# Side-chain changes in a minibinder against an ACT domain-containing protein

The binder covers a face of the target's β-sheet, the edge of that sheet and a neighbouring helix, a surface that mixes hydrophobic and charged side chains. The target is an ACT domain-containing protein from Alphaproteobacteria, and the binder is a 92-residue miniprotein. All structures and binding outcomes here come from computation, and none is measured.

Target sequence: MLTMLRAEGRVPQSATRVFPTVQTACFSVTADADPGMLSRVLGPVAKRGLVIDRVNALREEGADPVLLIDMQVSGLDDQGRDIVAAVLSQTVGVRSVLVCDKHAGRAA

Starting binder: NLLKEMGIRVKKGKSEKDPEPAAPNAILLAPAKVIIGGKTLPAAAWFDPDRGRVRLVIYDAEIVESLSESQLRDLARSRRQLRRQGREALAQ

Here is the predicted structure of the unmutated complex.
């Protein structure tokens, strides 16, 4: 329900641009623990002209060492998110990509 | 039951309709997708308020059954990362 303030007819165009919250995609990447791996995983987002909100990388030691990379990226629409996920999944050394939308399932 | 030991739930079916909840009171946080071994698995992240944790559900049991043990371990790693991200989102 909109407030009565919108009924006055003096709302500037910028003030009426109440948009839904910005989409934030979360990518969880499992990859080989190779020296260049982190750069290859971060690249597809940078190529789209977006700044990563948050990145965390952890190298798991052991018999099967991996690099676990979590990225949060705002400003991707559904198509862009799916393209980045596909590019990541096709990157040599990437074993799996989980992608989800942080605000999916909310009305806003 | 390697998937069960890792806390990953698998639901039967490839339905395009509403996904079956992870638990009776679960709240859908996000649709998700897992890409592993050149295969795309439809998934969703759910918050289970009774357990206070995020659950990843995968909706294609046939593909999951075709995964190698190493691929299943990679999938479990993705679940751990999703749980951490979900708790951070819910804290705000």

In the starting model, the binder's second strand pairs with the target's edge strand at V97 and V99, while its third helix lies across the sheet. Each round tests one mutation against the baseline, the best design up to that point.

## Round 1: Q81R

Q81R, in the binder's third helix, is predicted to bind more tightly. Glutamine rests against target S28, L68 and D70. Arginine stays against S28 and L68, forms a salt bridge with D70, and hydrogen-bonds to T30 and the backbone of V29 and I69. Its longer reach and positive, donor-rich tip probably suit this group of acceptors. Elsewhere, binder L82 gains contact with target C100, and binder S78 loses its hydrogen bond to target S96. Q81R enters the baseline.

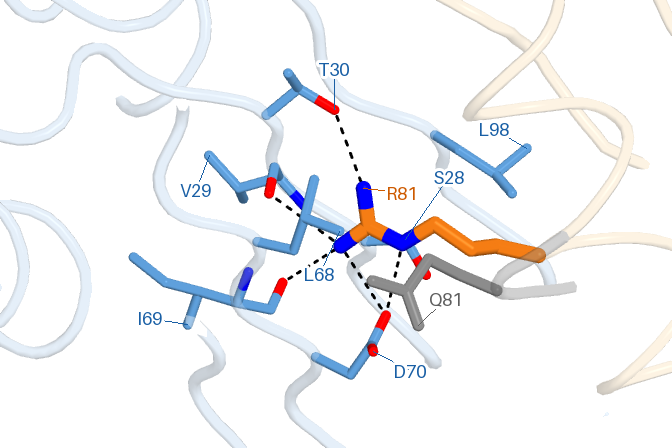
Q81R with target S28, V29, T30, L68, I69 and D70; in all close-ups the old side chain is gray, the new one orange and target residues blue. Throughout, dashed lines are the polar contacts of just the one model drawn; the text counts only contacts that most of the models share.

## Round 2: L82F

With L82F, at the next helix position, predicted binding is reduced. Phenylalanine touches target L98 and C100 just as leucine does. The binder's S78 regains its bond to target S96, but its R81 loses the bond to the backbone of target I69. The larger, stiffer ring may disturb how the helix sits. Leucine stays.

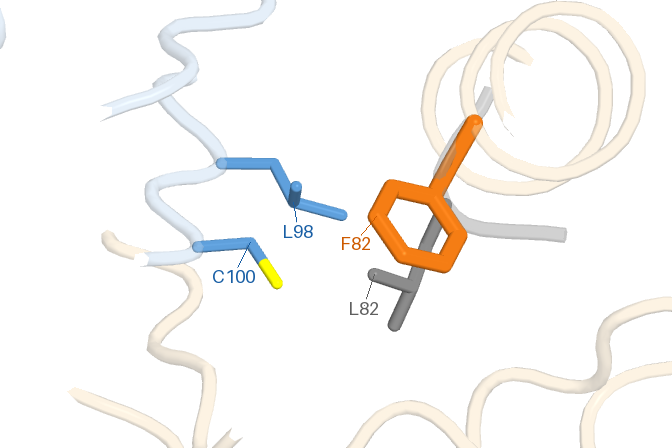
L82F beside target L98 and C100.

## Round 3: R77Q

R77Q, also in the third helix, is expected to be a much weaker binder. Arginine forms salt bridges with target E60 and D64 and lies against V66, despite the like charge of target R95 nearby. The glutamine variant yields no reliable model of the complex, so its contacts are unknown. Loss of the charge pairing is a plausible cause, and the mutation is dropped.

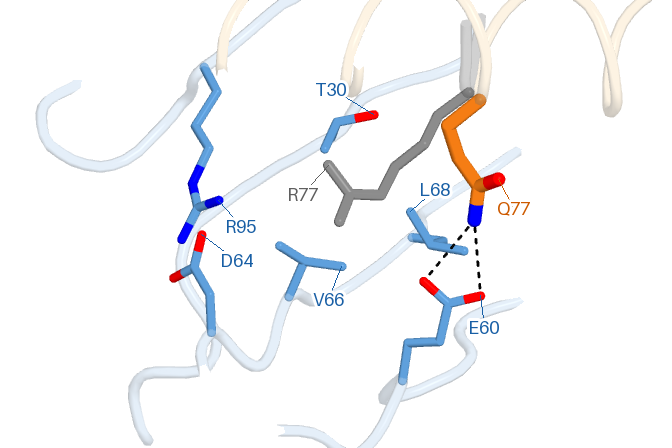
R77Q with target T30, E60, D64, V66, L68 and R95.

## Round 4: K33F

The predicted effect of K33F, in the binder's second strand, is negative. Lysine forms a salt bridge with target D82 and touches V99. Phenylalanine keeps the backbone hydrogen bond to V99 and lies against D82, A85 and V99, but cannot pair with the acid. The binder shifts, its R81 separates from target S28, V29 and T30, and its R84 approaches the like-charged target R54. The added packing apparently does not offset these changes, so lysine remains.

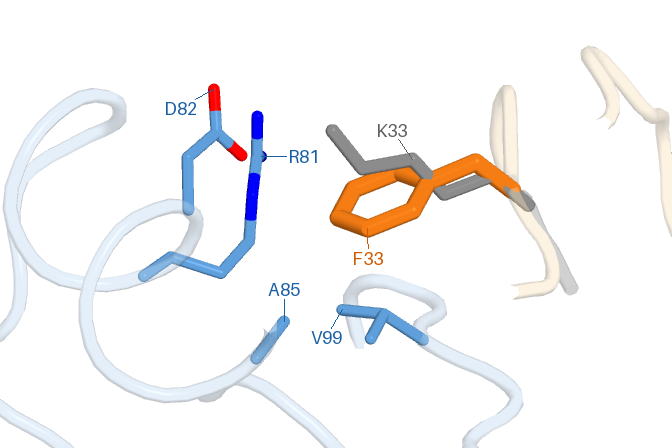
K33F with the target's R81, D82, A85 and V99.

## Round 5: R77Y

R77Y is predicted to bind far more weakly. Tyrosine contacts target V66 and L68, but the salt bridges to E60 and D64 disappear. The binder moves, and its R81 again loses target S28, V29 and T30. Together with the glutamine result, this suggests that neither a polar nor an aromatic group replaces the positive charge. The baseline is kept.

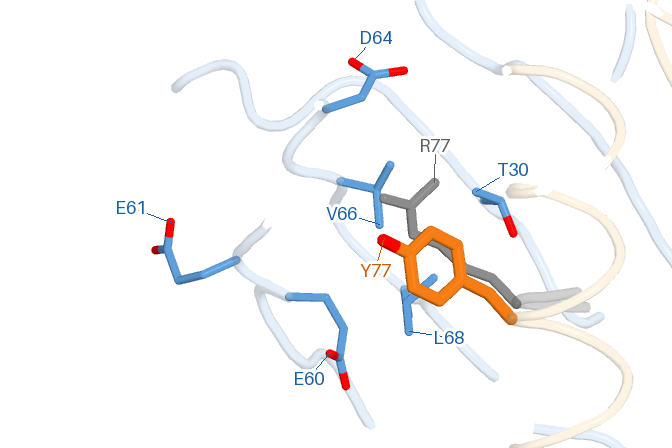
R77Y, with the old binder superimposed on the new pose, near target E60, D64, V66 and L68.

## Round 6: A30M

Predicted binding is improved by A30M, in the second strand. Alanine only grazes target C100 and D101, whereas methionine settles against C100. A longer, flexible, nonpolar side chain plausibly fills space that alanine leaves open, although the binder also shifts, which may contribute. A30M joins Q81R in the baseline.

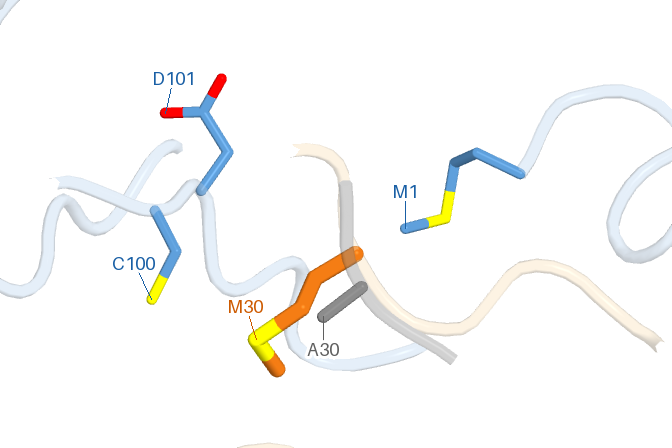
A30M with target M1, C100 and D101.

## Round 7: Q85L

Q85L, in the third helix, is expected to be a stronger binder. Glutamine touches target C26 and C100, and leucine touches only C26. Binder A32 and L82 also lose contact with C100, and binder E88 loses its salt bridge to target R54. These losses do not explain a gain; a nonpolar side chain may simply be easier than an amide to bury against cysteine. Q85L is carried forward with Q81R and A30M.

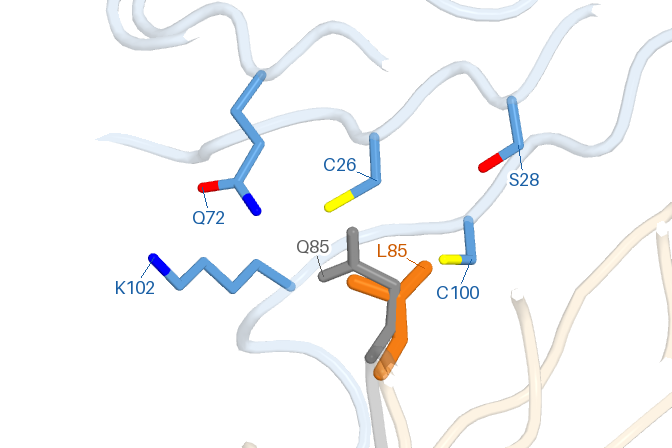
Q85L with target C26, S28, Q72, C100 and K102.

## Round 8: D18N

D18N, in a binder loop, is predicted to bind much worse. Neither residue has a lasting contact with the target, yet the interface rearranges. Binder L29 gains a backbone hydrogen bond with target D101, and binder D74 and S78 meet target T30, while binder R81 loses S28, V29 and T30. The effect appears indirect, and the contacts do not show how it arises. Aspartate is retained.

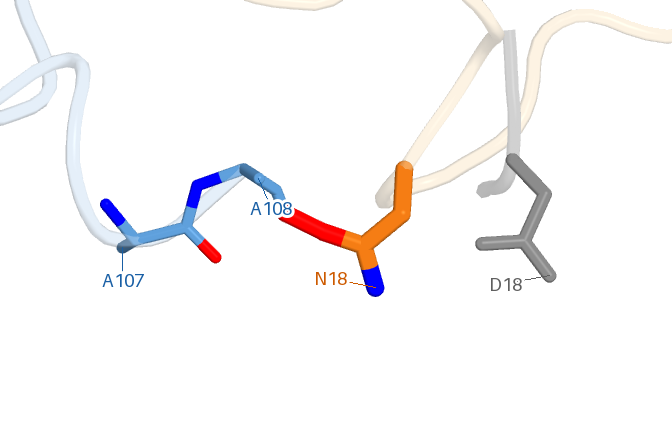
D18N, with the old binder overlaid on the new pose, near target A107 and A108.

## Round 9: E16P

For E16P, in the same loop, the predicted effect is strongly negative. The position makes no persistent target contact before or after. Binder V34, D74 and R77 gain contacts with target L98, T30 and L68, respectively, but binder R81 leaves S28, V29 and T30. Proline restricts the backbone and may reshape the loop. The mutation is discarded.

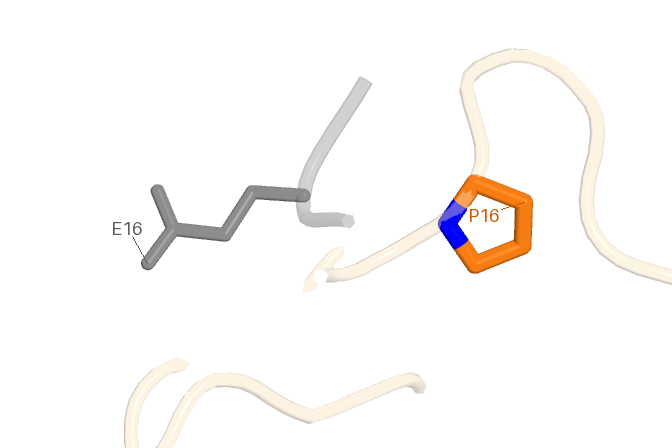
E16P, with the old binder superimposed on the new pose and no target residue close enough to draw.

## Round 10: K14A

Predicted binding is essentially unchanged by K14A. Neither lysine nor alanine at this loop position engages the target, and a hydrogen bond gained between binder S78 and target S96 brings no evident benefit. The baseline keeps lysine.

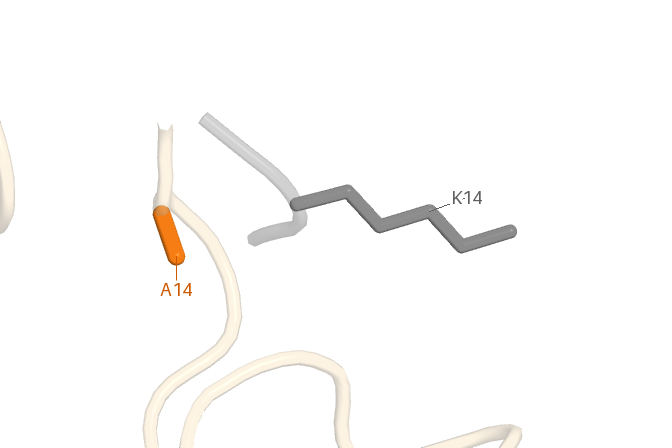
K14A, with no target residue near enough to show.

## Round 11: R9I

R9I, in the binder's first strand, is predicted to bind far more weakly. Neither side chain holds a contact with the target, and the only interface change is that binder V34 meets target L98. The contacts leave the drop unexplained, and arginine stays.

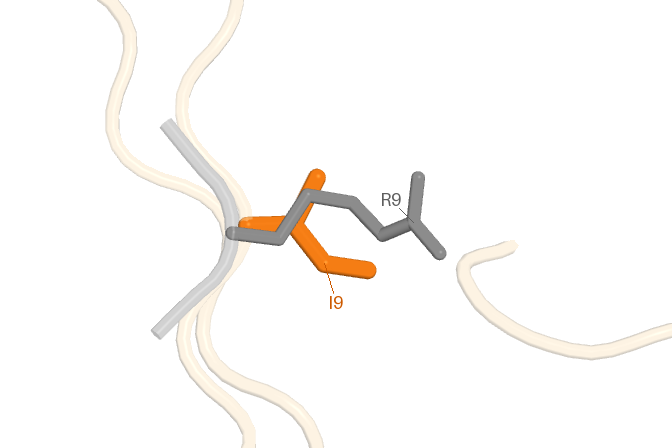
R9I, with no target residue within drawing range.

## Round 12: A32S

With A32S, in the second strand, predicted binding is sharply reduced. Alanine brushes target L98, V99 and C100, and the serine variant has no dependable bound arrangement to inspect. A hydroxyl may be poorly accommodated in this largely nonpolar spot next to the paired strands. Alanine is kept.

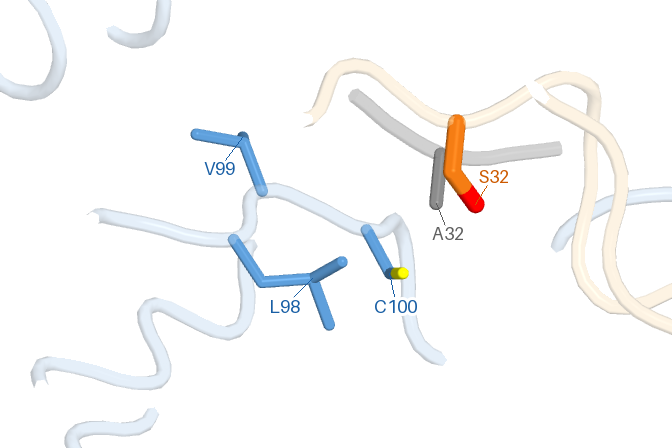
A32S beside target L98, V99 and C100.

## Round 13: R81E

R81E is expected to be a far weaker binder. Glutamate keeps only the contact with target L68, giving up S28, the D70 salt bridge and the hydrogen bonds to V29, T30 and I69. Binder D74 and S78 form new bonds with target T30 and S28, respectively, without making up the loss. Glutamate probably repels D70 and cannot donate hydrogen bonds as arginine and glutamine can. Arginine remains.

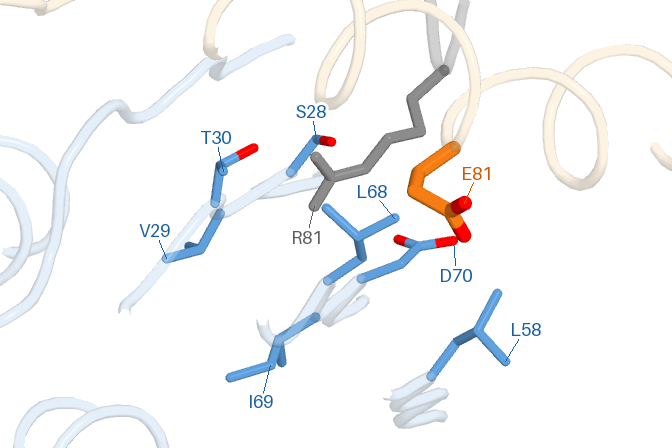
R81E with target S28, V29, T30, L68, I69 and D70.

## Round 14: F47Y

F47Y, in the binder's third strand, is predicted to bind about as well as the baseline. Neither ring makes a sustained target contact, although binder V34 now touches target L98. The added hydroxyl seems tolerated but is not adopted.

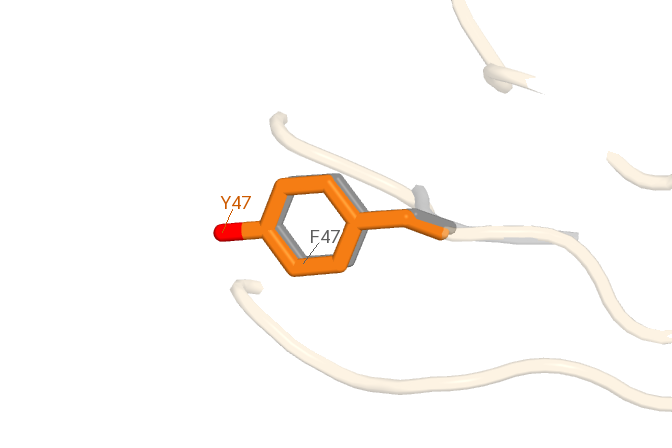
F47Y, with no target residue close enough to include.

## Round 15: I35V

The predicted effect of I35V, in the second strand, is large and negative. Isoleucine lies against A85 and S89 of the target's helix. Valine keeps S89 and the backbone bond to target V97 but no longer reaches A85. Binder K33 also loses its packing against target V99, and binder R80 its salt bridge to target E60. Removing a single carbon seems enough to loosen the fit, so isoleucine stays.

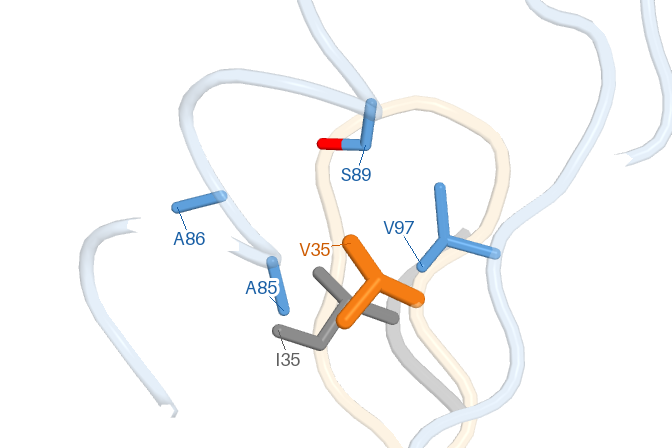
I35V, with the old binder overlaid on the new pose, beside target A85, A86, S89 and V97.

## Round 16: L41I

L41I, in the third strand, is predicted to bind much worse. Neither isomer stays in touch with the target. Binder V34 and S78 gain contact with target L98, while binder R81 loses S28, V29 and T30. The different branching may alter packing within the binder, though the contacts cannot establish this. The mutation is not kept.

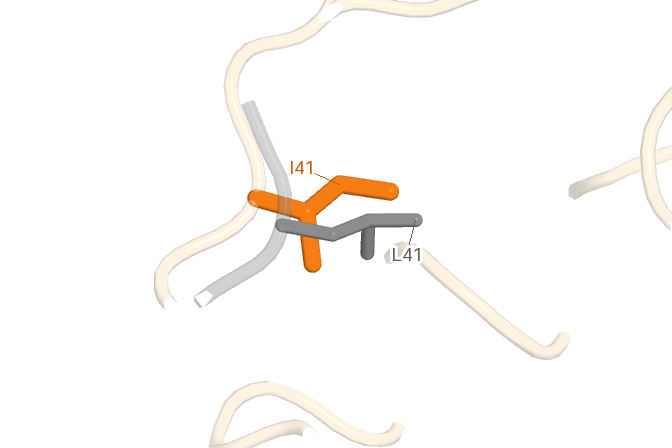
L41I, with no target residue near enough to draw.

## Round 17: R77N

Predicted binding is greatly reduced by R77N. In this baseline, arginine pairs with target E60 and D64, bonds to the backbone of D64 and rests on V66. No trustworthy placement emerges for the asparagine variant. Short and neutral, asparagine presumably cannot engage the acidic patch, in line with the glutamine and tyrosine results. Arginine is retained.

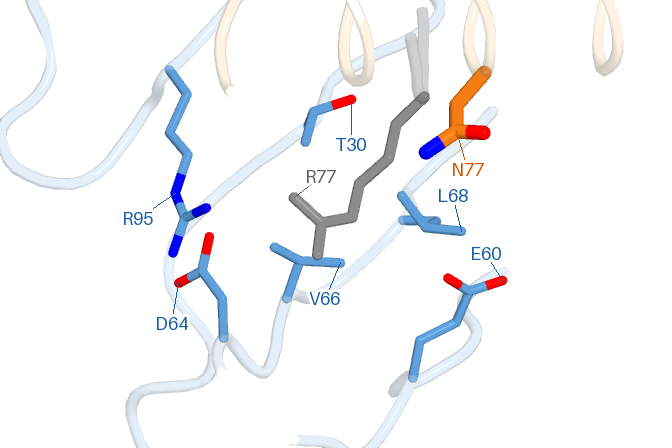
R77N with target T30, E60, D64, V66, L68 and R95.

## The final design

The best design combines A30M, Q81R and Q85L. It is predicted to bind far more tightly than the starting binder, and its interface is modelled with confidence.

Final binder: NLLKEMGIRVKKGKSEKDPEPAAPNAILLMPAKVIIGGKTLPAAAWFDPDRGRVRLVIYDAEIVESLSESQLRDLARSRRRLRRLGREALAQ

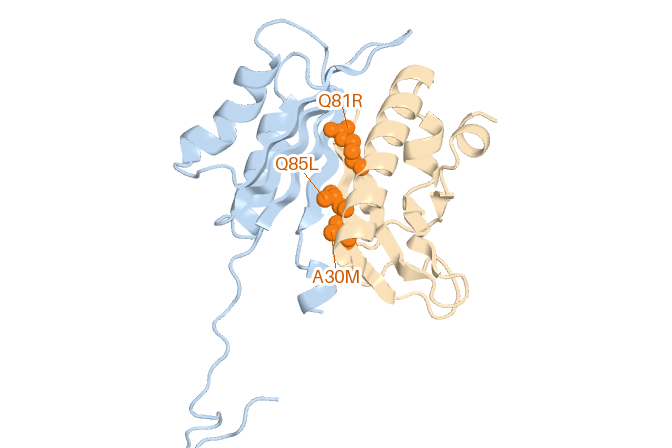
The final complex, with the target in pale blue, the binder in pale orange and side chains that differ from the start as orange spheres.

## What the predictions favor at this target

The predictions favor long, positively charged binder side chains facing the target's acids: R77 at E60 and D64, R81 at D70, and K33 at D82. R81 also donates hydrogen bonds around target V29, T30 and I69, and the loss of its hold near T30 recurs in several variants predicted to be weaker.

Around these charges, the models favor backbone pairing with target V97 and V99 and nonpolar side chains of closely matched size. On the binder's strand, these are M30 against target C100 and K102, a small A32, and I35 reaching target A85 and S89. On its helix, they are L82 against target L98 and L85 against target C26.

The predictions argue against neutral residues at binder position 77, an acid at 81, phenylalanine at 33 or 82, serine at 32 and a shorter side chain at 35. Positions without target contacts also need care: K14A and F47Y are tolerated, but R9I, E16P, D18N and L41I each carry a large predicted cost.